# Substitutions in a nanobody against a bacterial HPr protein

The target is a bacterial HPr family phosphocarrier protein: MSEEIRIQIVVGNEEGLHARPAAQLVQALRNLNCKVRLSNNPAEEVDGKSILGVMMLGAERGARLNVRASGPDAQRAVDEISRILEDQRGAGP

The starting nanobody, numbered sequentially along its chain, is: QLQLVESGGGLVQAGGSMRLSCAASRNINFYTLGWHRQAPGKQRELVAKIRYKTADYADSVKGRFTISRDNTKNTVYLQMNSLKVEDTAVYYCAAREYGSLEVYWGQGTQVTVSS

Here is the predicted structure of the unmutated complex.
Amino acid sequence: MSEEIRIQIVVGNEEGLHARPAAQLVQALRNLNCKVRLSNNPAEEVDGKSILGVMMLGAERGARLNVRASGPDAQRAVDEISRILEDQRGAGP
Amino acid sequence: QLQLVESGGGLVQAGGSMRLSCAASRNINFYTLGWHRQAPGKQRELVAKIRYKTADYADSVKGRFTISRDNTKNTVYLQMNSLKVEDTAVYYCAAREYGSLEVYWGQGTQVTVSS
């Protein structure tokens, strides 16, 4: 996929985008060949590979996070963001 | 709407193997996929799920069942080995889109394990 992926995810982990989940996210994305932008407000996007940027979003559990990803590893980036941030509990998969 | 169609079920002797397939009506790149089962008189239970490259399994099937996916064919699989009579159930394919709480279900395929 060479085009930009745009998707919305819901932050499901109890801590939100604070120190530990933010560090996990940045580390997962660090070596991926892609550009990742995150926002919970369209006017205020941050670099998904910047620990300070991600933490400054202030996204709490339940927040809808807009993700824009482009480049050869964009699909992998979106998969990792979903894995780290979304709620993994519940009735379905 | 995402449509899921299971196939591959049937009758098998205990100790045997069976592979279930689930064809999706569209690209599954942004879905968590899984298999659930419902035995007679019991509640539907998660058997296996796969998110990205990470698979998770119910304790009762660990080491015997393997979930996998082929995104180029929009298909998810469940390889079932060392089958037990207790594995008899209707098996359902399930999918949840990233960022959604809604789950899409297939119609199910019967697996019957005879002793």

All structures and binding outcomes here are computed predictions, with no affinity measurements behind them.

## CDR1 and CDR3 around target Q75 and V78

Trial 1 makes N29D, and predicted affinity is lower than for the starting design. N29, in CDR1, rests against target Q75 and hydrogen bonds to it through its backbone. Aspartate keeps the shape but adds a negative charge, which may be unwelcome here. The variant has no reliable modelled pose, so its contacts are unknown.

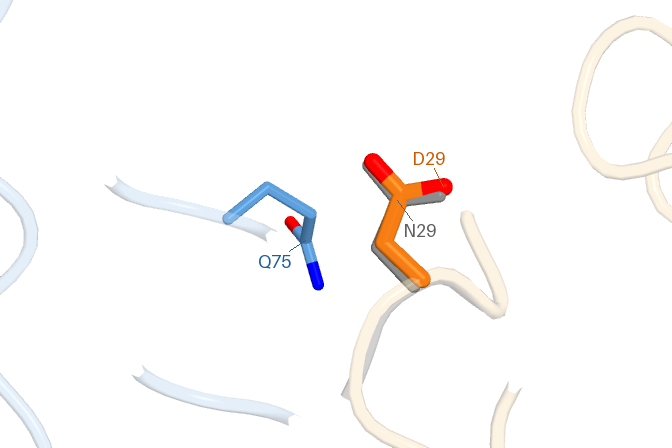
N29D near target Q75, with the variant laid onto the earlier pose, the old side chain gray, the new one orange and the target's residues blue. The close-ups each come from a single predicted structure, whose polar contacts are dashed; the text goes by what most predictions agree on, which may be fewer bonds.

Trial 2, F30V/R51N, is a predicted loss. The binder's F30 lies between target strand residue I5 and helix residues Q75 and V78, while R51 in CDR2 touches target R83 and hydrogen bonds to Q88. Both replacements are shorter and may not reach, but the complex is too uncertain to show this, and neither can be singled out.

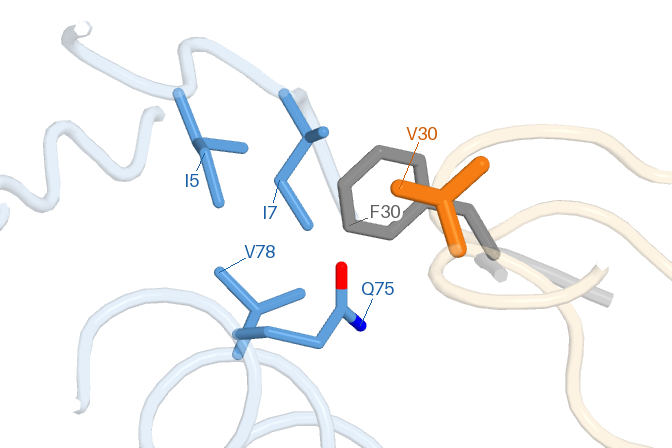
F30V with target I5, I7, Q75 and V78.

In trial 3, F30W is predicted to weaken binding. Tryptophan offers a larger aromatic surface where phenylalanine meets target I5, Q75 and V78. On this background it yields no dependable pose, so contacts do not explain the loss.

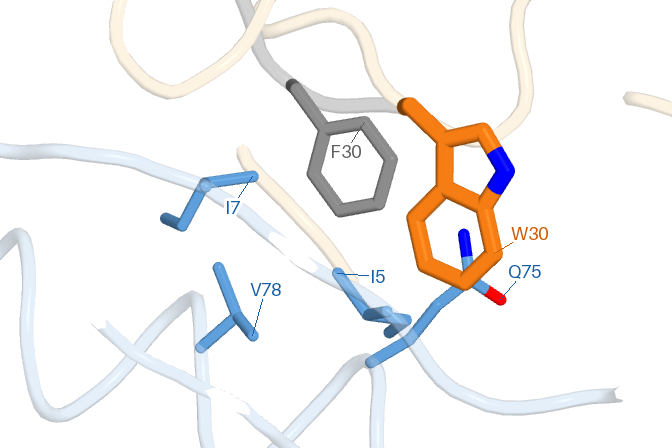
F30W with target I5, I7, Q75 and V78.

Trial 4 combines N29Q/S100L and lowers predicted affinity. It lengthens the amide beside target Q75 and puts a hydrophobic group at a CDR3 position that only grazes the acidic target E86. Either could be responsible, and where they end up is unclear.

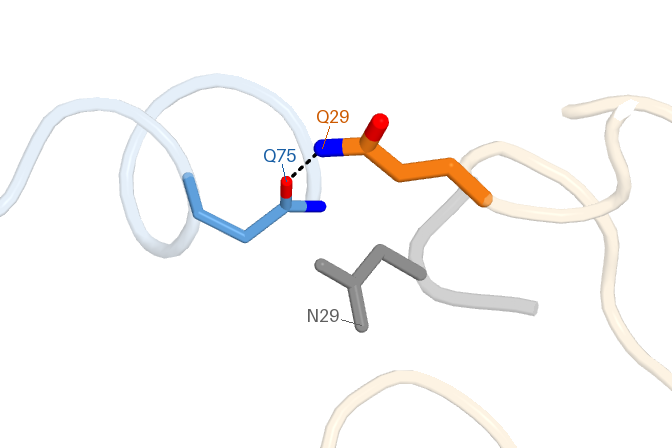
N29Q beside target Q75.

N29F, in trial 5, also gives a predicted loss. A bulky ring replaces the small amide against target Q75, and the binder cannot be placed with confidence. Together with N29D, this suggests that the starting pose prefers a small, neutral side chain here.

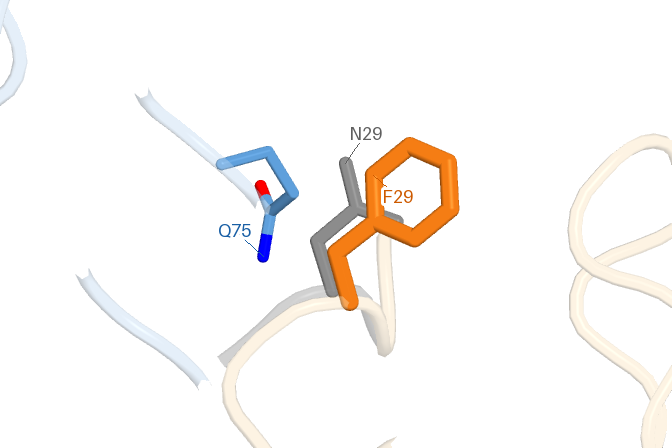
N29F near target Q75, with the variant laid onto the earlier pose.

Trial 6 makes N29D/Y98R, and predicted affinity falls. Y98, in CDR3, sits against target I7, V78, D79 and S82 and hydrogen bonds to D79. Arginine could in principle pair with that aspartate, but no trustworthy pose emerges. Since N29D is unfavorable alone, this says little about Y98R.

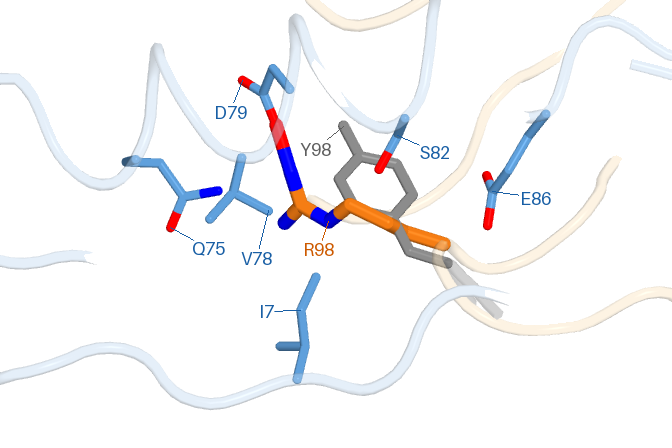
Y98R with target I7, Q75, V78, D79, S82 and E86.

## CDR2 and the target's C-terminal tail

Trial 7, K49T, is predicted to weaken binding. The binder's K49 hydrogen bonds to the backbone of target Q88 and lies against P93. Threonine is probably too short to span that distance, although its own contacts are unresolved.

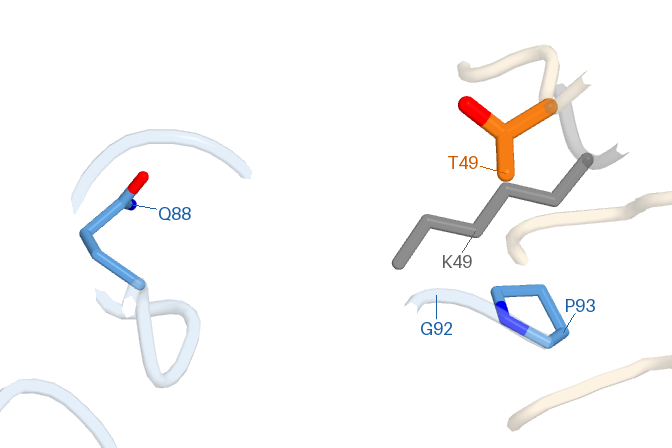
K49T with target Q88, G92 and P93.

With K49I in trial 8, predicted affinity is again lower. Isoleucine might suit the ring of target P93, but it has no polar tip, and the binding mode is uncertain. Both results point to a need for lysine's reach, its charge or both.

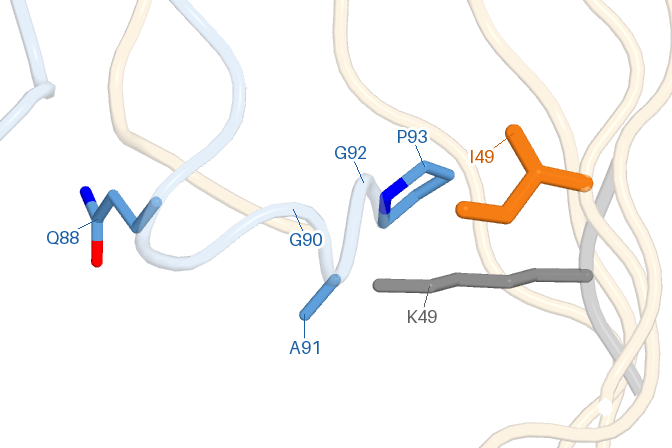
K49I with target Q88, G90, A91, G92 and P93.

## The aromatic residues along the target helix

Trial 9, Y98F/G99I, brings a predicted loss. Phenylalanine lacks the hydroxyl that bonds to target D79, and isoleucine restricts a flexible backbone that bonds to target E86. Both are plausible costs, but they cannot be separated, and no credible new contacts are available.

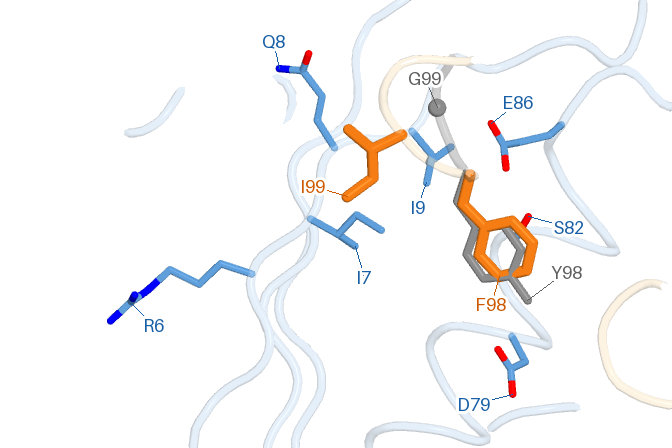
Y98F/G99I laid onto the earlier pose, with target R6, I7, Q8, I9, D79, S82 and E86.

Y52K/Y98K lowers predicted affinity in trial 10. Y52, in CDR2, contacts target R76, D79 and E80 and hydrogen bonds to R76. Lysines might seem a match for the acidic residues, yet the variant finds no convincing pose. Positive charge apparently cannot make up for removing both rings.

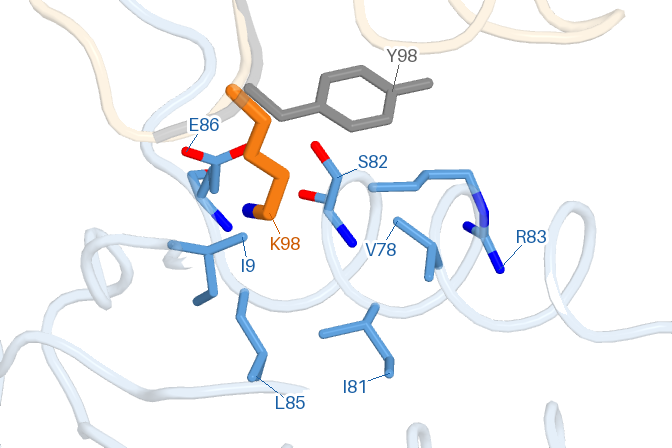
Y98K laid onto the earlier pose, with target I9, V78, I81, S82, R83, L85 and E86.

Trial 11 makes Y52H alone, for a predicted loss. Histidine is smaller and more polar than tyrosine and may cover the helix around target R76 and D79 less well, though its placement is too doubtful to confirm that.

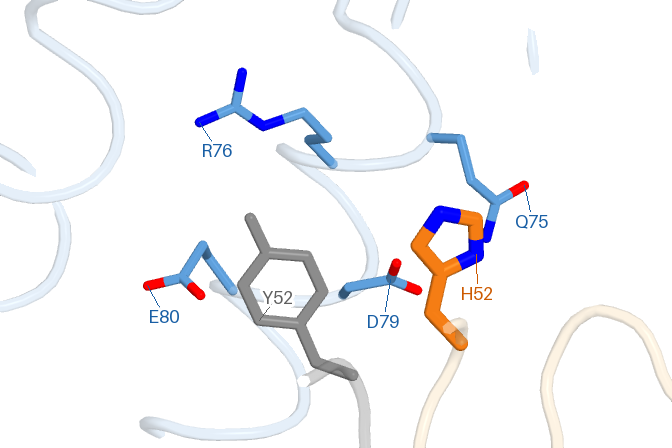
Y52H with target Q75, R76, D79 and E80.

In trial 12, A94M/Y98V is predicted to weaken binding. The small A94 of CDR3 touches target P93, where methionine could crowd, while valine gives up the ring and hydroxyl of Y98. With both changed and the pose unreliable, either explanation remains open.

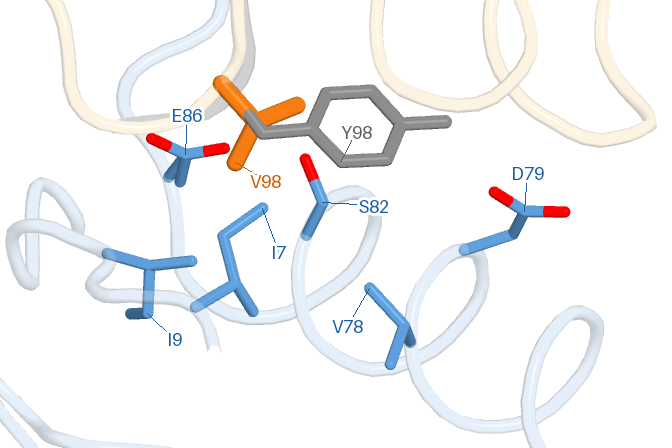
Y98V laid onto the earlier pose, with target I7, I9, V78, D79, S82 and E86.

Trial 13, F30D/Y98Q, has lower predicted affinity. Polar groups replace the rings covering target I5, I7 and V78, probably a poor match for that hydrophobic patch. The new contacts cannot be established, and the starting design remains the running best.

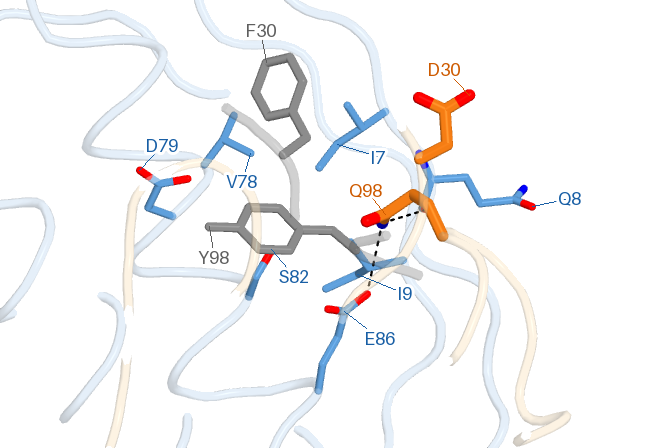
F30D/Y98Q with target I7, Q8, I9, V78, D79, S82 and E86.

## CDR1 at target P93

Trial 14 makes T32V, and predicted affinity is higher. This CDR1 position contacts target P93 before and after. Valine swaps threonine's hydroxyl for a methyl group at nearly the same size, which plausibly suits the nonpolar proline ring.

Other contacts shift too. Framework W105 now touches target A91 and G92, and the binder's R51 hydrogen bonds to target S82. K49 and R51 lose their hydrogen bonds to target Q88, and N29 no longer packs against target Q75. T32V is carried forward as the running best.

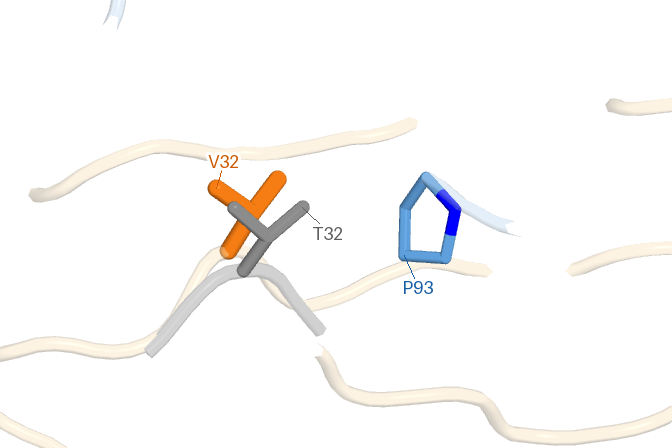
T32V beside target P93.

## Between the target's strand and helix

Trial 15 adds Y98N, a large predicted loss against the running best. Asparagine can hydrogen bond but cannot match tyrosine's coverage of target I7, V78, D79 and S82, and the modelled complex becomes unreliable. This substitution isolates position 98 and suggests that the ring's bulk and reach matter. Y98 stays.

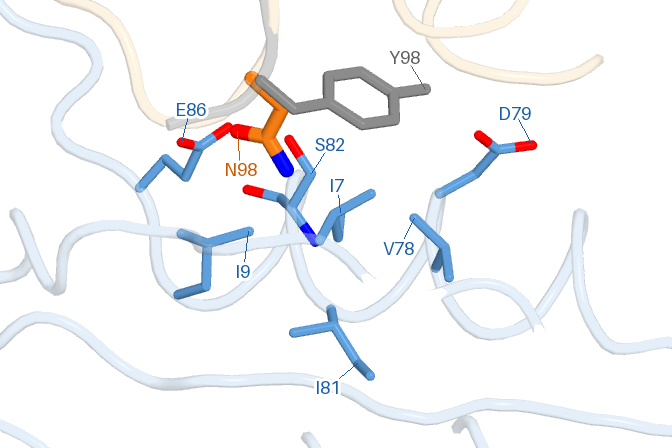
Y98N laid onto the earlier pose, with target I7, I9, V78, D79, I81, S82 and E86.

Trial 16 adds F30W/Y52L to the T32V design and gives a large predicted gain. Where F30 touches target I5, Q75 and V78, W30 lies on strand residues I5 and I7. Y52 in the running best contacts target Q75 and D79; L52 keeps both, adds V78 and bonds to D79 through its backbone.

The backbones of binder K53 and T54 also gain hydrogen bonds to D79, and K53 rests against Q75. In exchange, the hydrogen bonds from binder N29 to target Q75 and from framework H36 to target A91 disappear, as does the packing of Y98 against D79.

One reading is that leucine lets CDR2 settle closer to the helix while tryptophan covers the strand. F30W alone is a predicted loss in trial 3, so it may depend on its neighbors or merely be tolerated here. Neither substitution can take the credit alone, and both enter the running best.

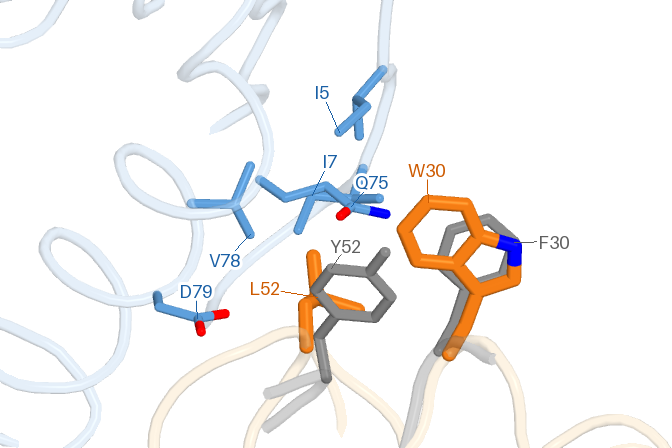
F30W/Y52L with target I5, I7, Q75, V78 and D79, the old binder laid onto the new pose.

## CDR3 along the target strand

In trial 17, G99Q is predicted to strengthen binding. The binder's G99 makes a backbone-to-backbone hydrogen bond with target Q8 and also bonds to R64 and E86. Q99 keeps the Q8 and R64 bonds, loses the one to E86 and now packs against Q8, probably helped by having a side chain to offer.

Target E86 trades its salt bridge with binder R96 for bridges with K49 and R51, and H36 regains its bond to the target A91 backbone. The benefit may therefore be partly indirect. G99Q is kept.

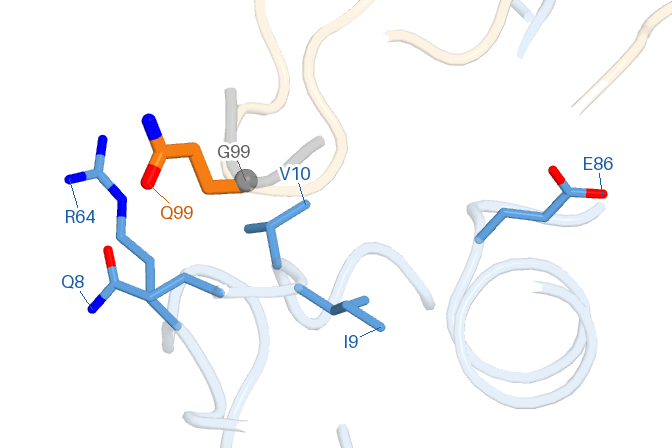
G99Q with target Q8, I9, V10, R64 and E86.

## The whole interface

The best design overall carries F30W/T32V/Y52L/G99Q and has far higher predicted affinity than the start: QLQLVESGGGLVQAGGSMRLSCAASRNINWYVLGWHRQAPGKQRELVAKIRLKTADYADSVKGRFTISRDNTKNTVYLQMNSLKVEDTAVYYCAAREYQSLEVYWGQGTQVTVSS

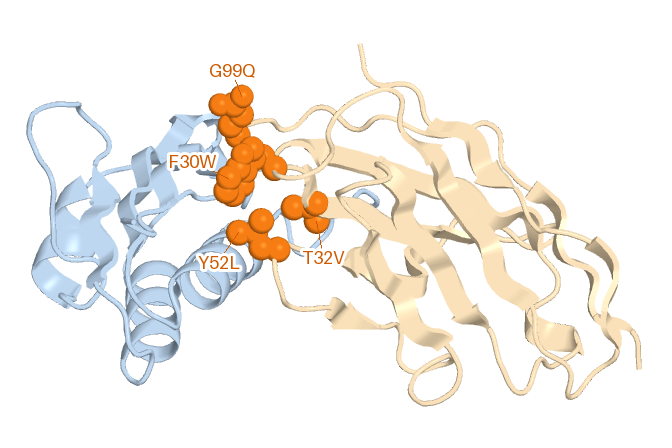
The whole final complex, with the target pale blue, the binder pale orange and side chains that differ from the start as orange spheres.

The predictions favor a binder that covers the hydrophobic patch between the target's strand and helix. Tyrosine at 98 has the clearest support, contacting target I7, I9, V78 and S82 and hydrogen bonding to D79. Tryptophan at 30 and leucine at 52 are favored as a pair on the T32V background, with the backbone of binder residues 52 to 54 bonding to D79. Glutamine suits position 99, where the backbones of binder Y98 and Q99 pair with target V10 and Q8.

At the tail, the predictions favor a small hydrophobic residue at 32 against target P93, and a long, positive one at 49, which joins R51 at target E86. They disfavor shortening K49, replacing Y98 with a small polar residue, or trading the interface rings for charged or more polar groups. On the starting background, they also favor leaving N29 alone.